A nanobody against a ciliate dynein light chain

The surface that this nanobody covers on its target, a dynein light chain from Oligohymenophorea, consists of one face of a helix and the short strand beside it. Nonpolar side chains occupy the middle, with charged ones along the rim.

Target sequence: MENKDDRNKISVKGLDMTTDMEADAYEIALKALDRFSIEKDMAQYIKNEFDRLHEKYWHCIVGKQFGSSVTHDSKHYIYFYIGEMSFLLYRFG

Starting nanobody: QVQLQESGGGLVQAGGSLRLSCAASERISSFKSMGWFRQAPGREREFLAQINISRGYTYYAESVKDRTTISRDNAKNTVYLEMNNLNADDTGIYFCAAADRFGVGYPGRYQYWGQGTQVTVSS

The predicted pose of the binder on its target:
């Protein structure tokens, strides 16, 4: 059921984030997809980059199907898809 | 001196389609992303779609994603916007923009803008 257009589409499902952080989230997630094939490695890369660029501590989950419920700091949450891969990225603590 | 030139605007019947082109004065591969915006009189500029030039990743405004396609042709230095099932709310000036980063839906992240092309949807 895969479509080339769908594989390239970025879709936002939840957003509470500044414009600069939002743009970084997409750019870094795309770099993760380019560099890694294992979801855990993508998540670690994204989390580490956000810790470096935007005050610690960030958490990242990458996968094709998962449910989540998290507490997050105000303006530090995004949940989005690139194609079928979903990305949860947030800061708490 | 980057220049972007939109074309393909004009009068369109309701229920019809538009296909806009944006030609760049230099290779589009020199940009990170390109996108389309529109502005109706008295309203703020509205994001429609963005494409990452190197990999083709696309990002659409929710309000138009089901009837809108952005694409690029690197050989022609051109980015396209197709929009179907037009209605009167689609009337406005359509702008092409380019950025050296992901612009996303935020006009302030785009460094280069075309002058716009008028699209008018008639009943």
């Amino acid at each position: 059921m895969e479509n080339k257009d769908d594989r390239n589409k970025i879709s936002v499902k939840g957003l509470d984030m500044t414009t600069d952080m939002e743009a970084d989230a997409y750019e870094i997630a795309l770099k993760a997809l380019d560099r890694f094939s294992i979801e855990k490695d993508m998540a670690q890369y994204i989390k580490n980059e956000f810790d470096r660029l935007h005050e610690k501590y960030w958490h990242c989950i990458v996968g094709k199907q998962f449910g989540s419920s998290v507490t997050h700091d105000s303006k530090h949450y995004i949940y989005f898809y690139i194609g079928e891969m979903s990305f949860l990225l947030y800061r708490f603590g | 001196q980057v220049q972007l030139q939109e074309s393909g605007g004009g009068l369109v019947q309701a229920g019809g389609s538009l296909r806009l082109s944006c030609a760049a004065s230099e290779r589009i591969s020199s940009f990170k992303s390109m996108g389309w915006f529109r502005q109706a009189p008295g309203r703020e500029r509205e994001f429609l779609a963005q494409i990452n030039i190197s990999r083709g990743y696309t990002y659409y405004a929710e309000s138009v994603k089901d009837r809108t396609t952005i694409s690029r042709d690197n050989a022609k230095n051109t980015v396209y916007l197709e929009m179907n099932n037009l209605n009167a709310d689609d009337t406005g000036i359509y702008f092409c923009a380019a950025a050296d980063r992901f612009g996303v839906g935020y006009p302030g992240r785009y460094q280069y803008w075309g002058q716009g092309t008028q699209v008018t949807v008639s009943s």

Residues are numbered sequentially along each chain, not by an antibody scheme. All structures and outcomes are computed rather than measured, with each effect judged by comparing predicted interfaces.

Initially, the nanobody's CDR2 loop lies along the target strand, where its Thr58 makes backbone hydrogen bonds with target Asn8 and Ile10 and framework Tyr60 rests on target Lys9. CDR3 covers the helix, and Lys32 of CDR1 pairs with target Glu27. Every change is made in the nanobody, and each mutant is compared with the baseline, the best design so far.

(1) Changing phenylalanine 102 to valine and tyrosine 106 to phenylalanine, both in CDR3, is predicted to be harmful. In the baseline, Phe102 lies against target Ile10, Tyr26 and Leu30, while Tyr106 contacts target Thr19 and Glu22 and hydrogen-bonds to the latter. Valine has less reach and phenylalanine lacks a hydroxyl, so either could be responsible. The mutant cannot be placed reliably on the target.

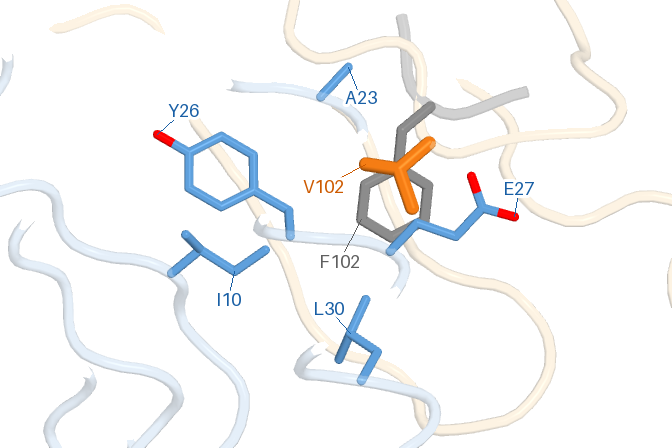
Phenylalanine 102 to valine near target Ile10, Tyr26 and Leu30, with the old side chain gray, the new one orange and target residues blue. The close-ups each come from a single predicted structure, whose polar contacts are dashed; the description keeps to bonds found in a majority of the models.

(2) Tyrosine 57 to asparagine, in CDR2, scores below the baseline. The tyrosine rests on target Asn8, Leu30 and Ile82. A polar amide may suit this largely nonpolar site poorly, although the mutant's position is too uncertain to show it.

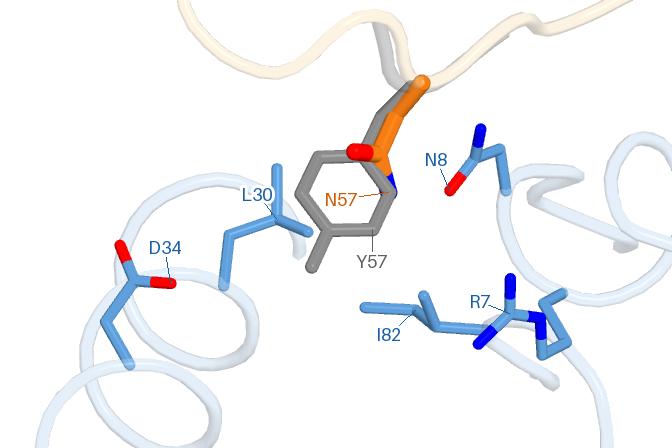
Tyrosine 57 to asparagine, overlaid on the baseline pose, near target Asn8, Leu30 and Ile82.

(3) Glycine 56 to serine, also in CDR2, is predicted to be harmful. Gly56 only grazes target Asn8, so contacts do not explain the result, and the mutant has no dependable pose. The loop may need a backbone conformation that glycine adopts most easily.

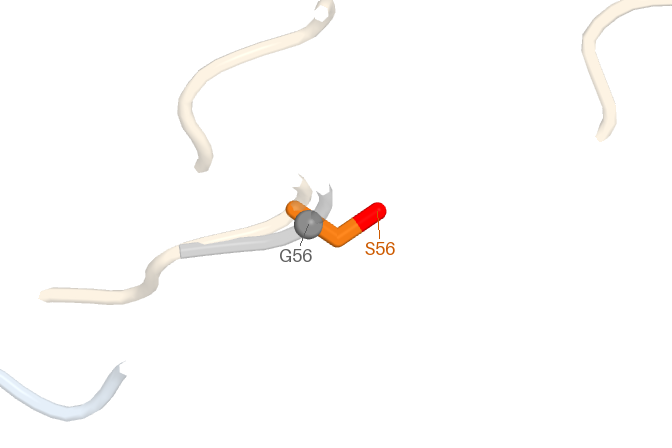
Glycine 56 to serine, with no target residue close enough to be drawn.

(4) With tyrosine 57 changed to histidine and tyrosine 106 to tryptophan, the design scores below the baseline, and its placement is uncertain. Histidine offers target Leu30 and Ile82 a more polar ring, while tryptophan replaces the hydroxyl serving target Glu22 with extra bulk. Their effects cannot be separated.

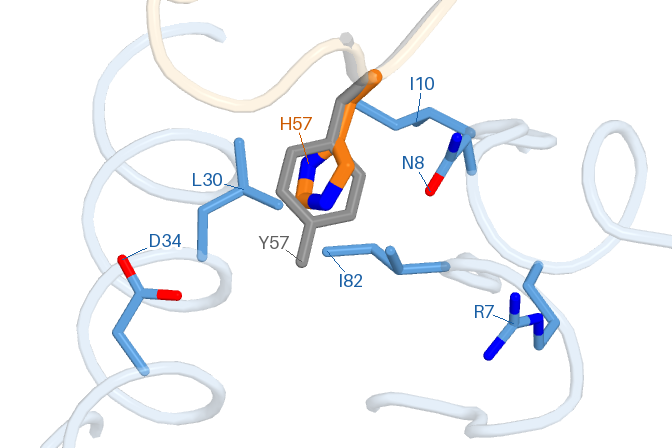
Tyrosine 57 to histidine, overlaid on the baseline pose, near target Asn8, Leu30 and Ile82.

(5) Arginine 55 to serine, in CDR2, combined with tyrosine 106 to phenylalanine, is predicted to be harmful. Serine cannot reproduce the arginine's salt bridge with target Asp34, nor phenylalanine the hydrogen bond to target Glu22. No trustworthy pose emerges, and either loss could matter.

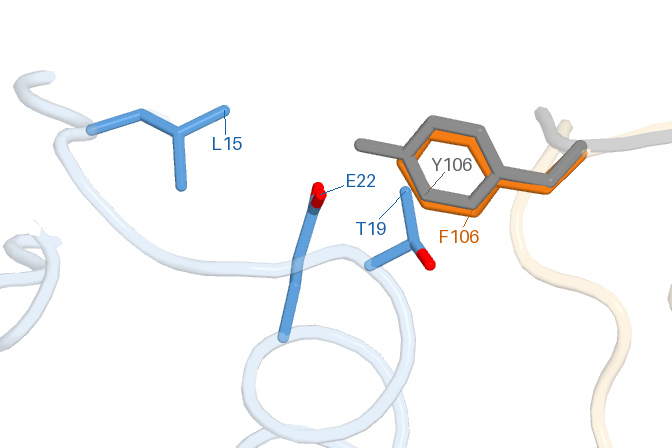
Tyrosine 106 to phenylalanine, overlaid on the baseline pose, near target Thr19 and Glu22.

(6) The mutant carrying glycine 56 to proline and tyrosine 57 to tryptophan scores below the baseline, without a well-defined pose. Proline may distort the loop beside target Asn8, or the larger ring may fit badly against target Leu30 and Ile82.

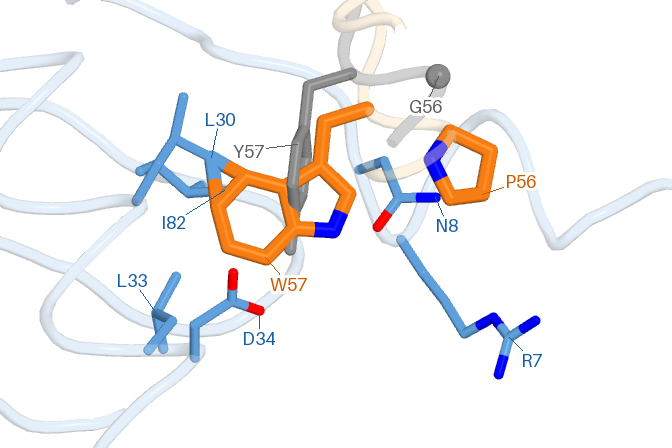
Glycine 56 to proline and tyrosine 57 to tryptophan, near target Asn8, Leu30 and Ile82.

(7) Pairing tyrosine 57 to glutamine with phenylalanine 102 to tyrosine is predicted to be harmful. Each brings polar atoms toward the nonpolar surface around target Leu30, where burying them could be costly. The mutant's position is unresolved, and neither change can be singled out.

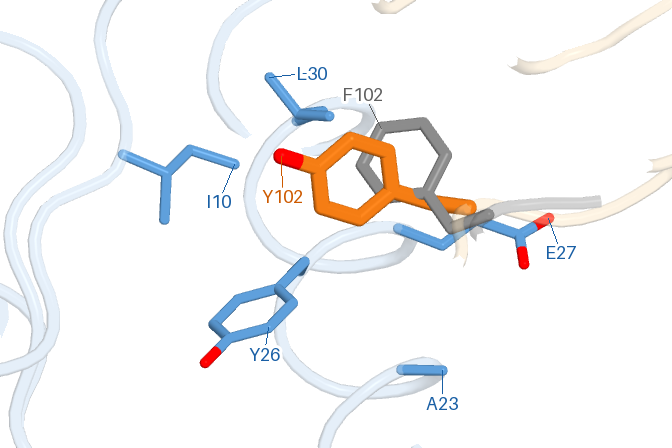
Phenylalanine 102 to tyrosine, near target Ile10, Tyr26 and Leu30.

(8) On its own, tyrosine 57 to tryptophan scores below the baseline and yields no reliable pose. This change therefore does harm even without the proline of mutant 6, perhaps because space near target Asn8, Leu30 and Ile82 is limited.

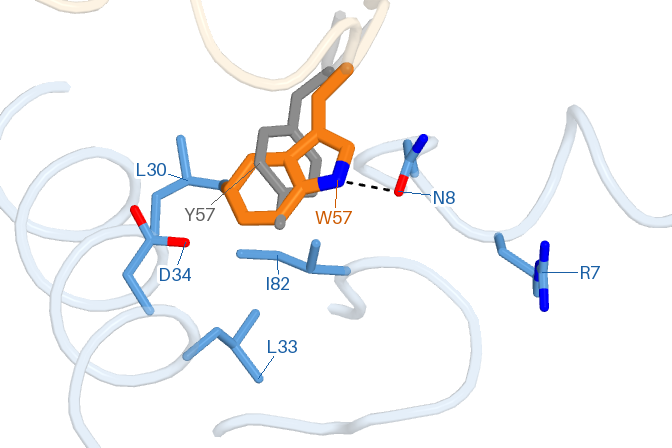
Tyrosine 57 to tryptophan, near target Asn8, Leu30 and Ile82.

(9) Tyrosine 59 to glutamate, in CDR2, is predicted to be harmful. The tyrosine covers Ile10 and Val12 of the target strand. A carboxylate is plausibly a poor partner for these hydrocarbon side chains, though the mutant's placement remains doubtful.

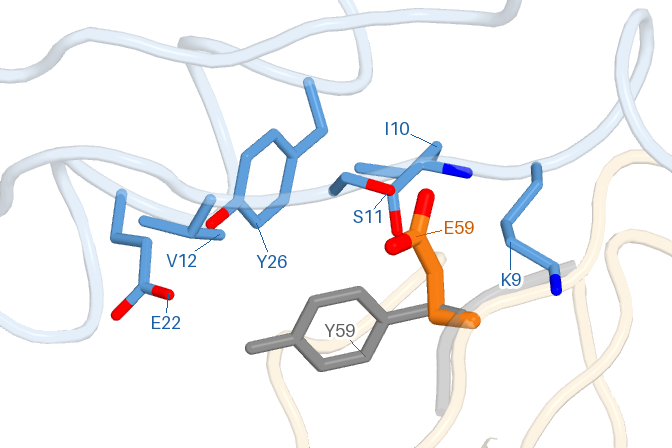
Tyrosine 59 to glutamate, overlaid on the baseline pose, near target Ile10, Val12 and Glu22.

(10) Arginine 55 to tryptophan together with tyrosine 59 to methionine scores far above the baseline. Position 55 gives up its salt bridge with target Asp34 and lies instead against target Leu30 and Lys31. Met59 keeps the contact with target Ile10 and exchanges Val12 for Tyr26. Better coverage of the helix's nonpolar face is a likely reason, but the credit belongs to the pair. Both changes enter the baseline.

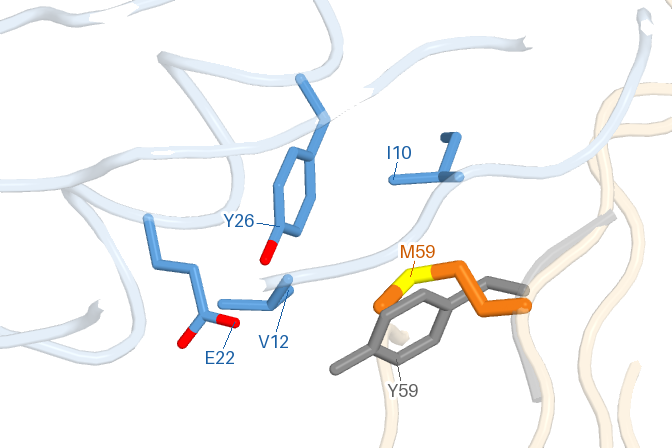
Tyrosine 59 to methionine, near target Ile10, Val12 and Tyr26.

(11) Changing arginine 109 to lysine, in CDR3, is predicted to be very harmful. The salt bridge with target Asp20 survives, and the nanobody gains others from Arg101 to target Asp24 and Glu27, plus a contact between Trp55 and target Asp34. However, its Lys32 loses target Glu27, and its Tyr106 loses both the packing and the hydrogen bond with target Glu22. Arginine's broader head group may help hold CDR3 in position in a way that charge alone does not.

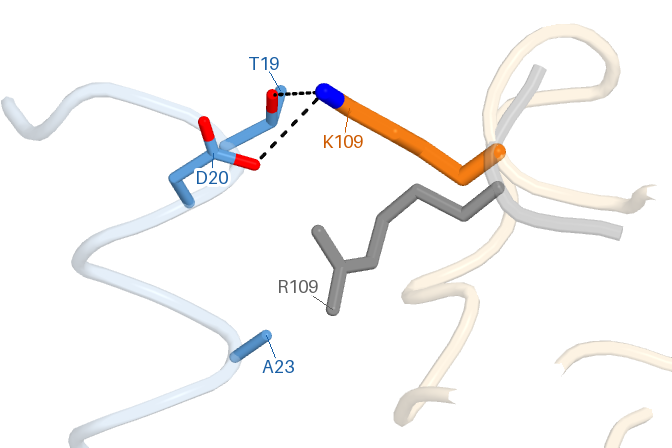
Arginine 109 to lysine, near target Thr19, Asp20 and Ala23.

(12) A mutant with valine 104 to glycine and tyrosine 106 to arginine, both in CDR3, scores far below the baseline. Val104 sits against target Ala23 and Tyr26, whereas glycine merely brushes Thr19, Asp20 and Ala23. Arg106 leaves target Thr19 and Glu22 for Asp20, forming a salt bridge and a backbone hydrogen bond. The whole nanobody sits differently, and the new polar contacts apparently fail to compensate.

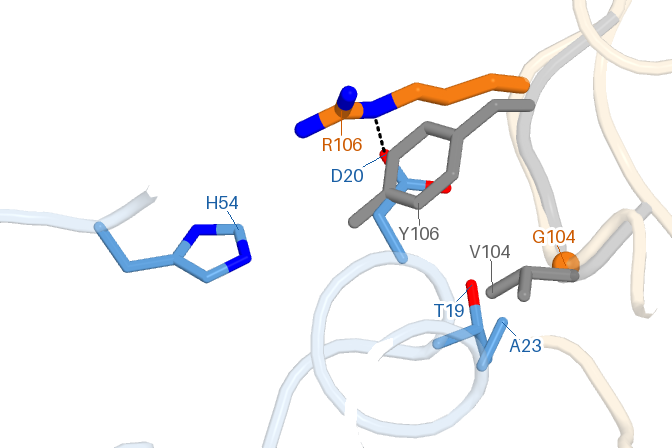
Valine 104 to glycine and tyrosine 106 to arginine near target Thr19, Asp20 and Ala23, with the earlier nanobody overlaid on the new pose.

(13) Tyrosine 57 to arginine is predicted to be strongly harmful and leaves the pose undetermined. In the present baseline, the tyrosine touches target Ile10 as well as Asn8, Leu30 and Ile82. A long, charged side chain probably fits poorly among them.

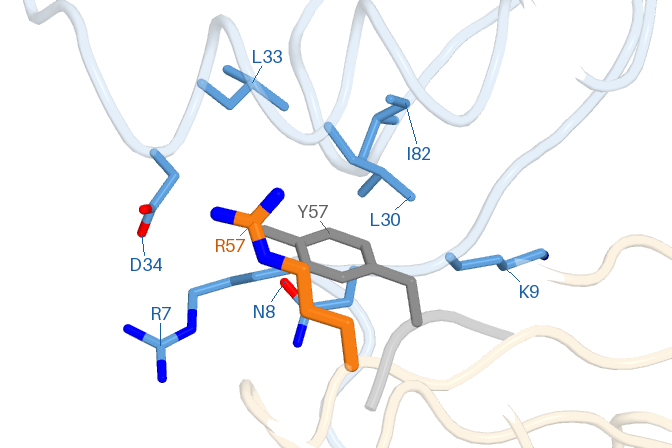
Tyrosine 57 to arginine, near target Arg7, Asn8, Leu30 and Ile82.

(14) Valine 104 to tryptophan scores far below the baseline. The larger side chain retains target Ala23 and Tyr26, reaches Ile10, Glu27 and Leu30, and hydrogen-bonds to Glu27. Yet nanobody Phe102 loses target Tyr26, and Lys32 loses its salt bridge with target Glu27. Tryptophan seems to gain its contacts by displacing its neighbours.

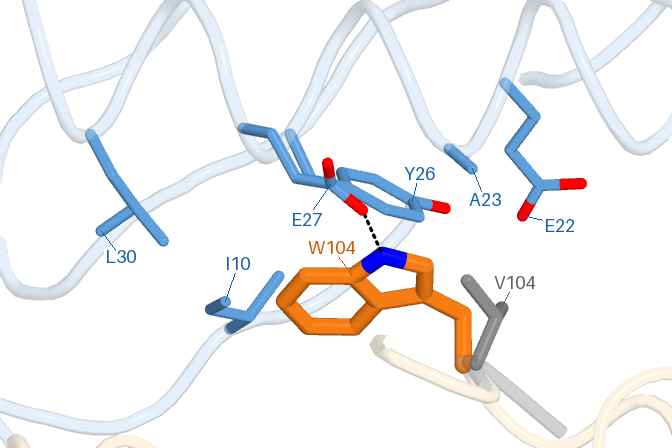
Valine 104 to tryptophan, near target Ala23, Tyr26, Glu27 and Leu30.

(15) For tyrosine 106 to glutamine, the predicted effect is harmful. Glutamine still touches target Thr19 but neither rests on Glu22 nor hydrogen-bonds to it. This suggests that the ring and its hydroxyl supply a fit that a flexible amide cannot.

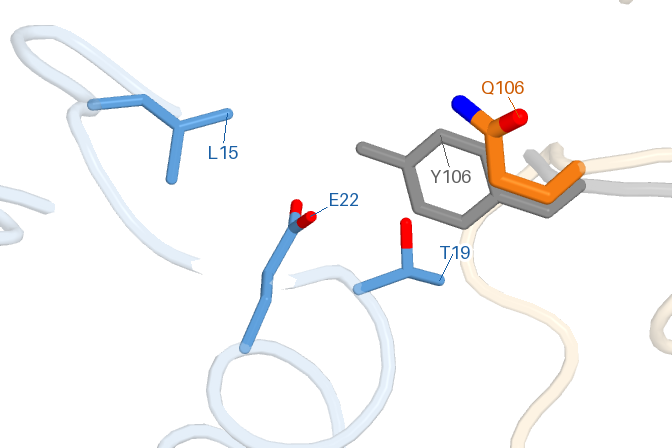
Tyrosine 106 to glutamine, near target Leu15, Thr19 and Glu22.

(16) Tyrosine 57 to alanine scores above the baseline and is retained. Alanine keeps target Ile10 and Leu30 while giving up Asn8 and Ile82, and nanobody Trp55 gains a backbone hydrogen bond to target Asn8. A small nonpolar side chain may let CDR2 settle against the target without burying the polar atoms of the other replacements. Alanine is tested only alongside Trp55 and Met59, so its benefit may depend on them.

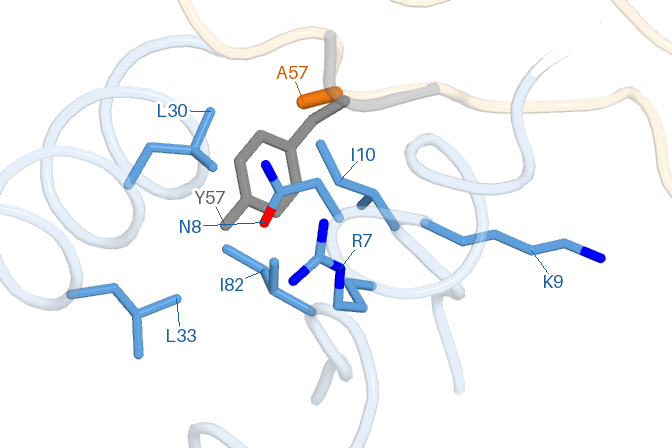
Tyrosine 57 to alanine, near target Asn8, Ile10 and Leu30.

Mutant 16 is the best design overall. It carries Trp55, Ala57 and Met59, scores far above the starting nanobody, and has a confidently predicted interface.

Final nanobody: QVQLQESGGGLVQAGGSLRLSCAASERISSFKSMGWFRQAPGREREFLAQINISWGATMYAESVKDRTTISRDNAKNTVYLEMNNLNADDTGIYFCAAADRFGVGYPGRYQYWGQGTQVTVSS

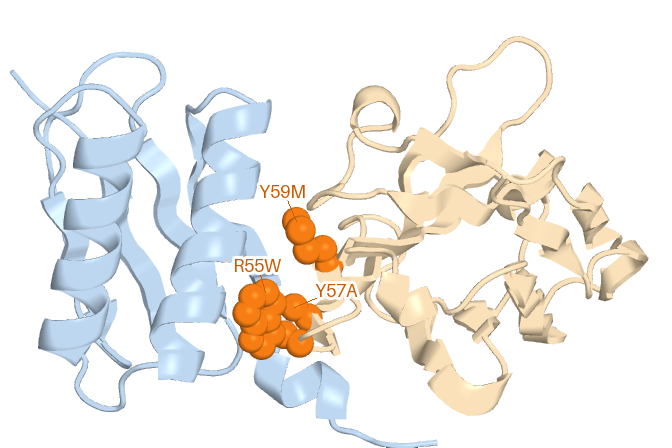
The final complex, with the target pale blue, the nanobody pale orange and the changed side chains as orange spheres.

The predictions favor a binder that covers target Ile10, Tyr26 and Leu30 with well-fitted nonpolar side chains. In CDR2 this means tryptophan at 55 paired with methionine at 59, glycine at 56 and alanine at 57, while Thr58 keeps its backbone bonds to target Asn8 and Ile10. In CDR3, Phe102 covers the same patch, although it is never changed alone, and a compact valine at 104 suits target Ala23 and Tyr26. At the rim, the favored design keeps Tyr106 on target Glu22, Arg109 on Asp20 and Lys32 on Glu27. The predictions disfavor polar, charged or oversized replacements at 57, glutamate at 59, tryptophan at 104, glutamine at 106 and lysine at 109. They also caution against adding contacts at the expense of those already in place.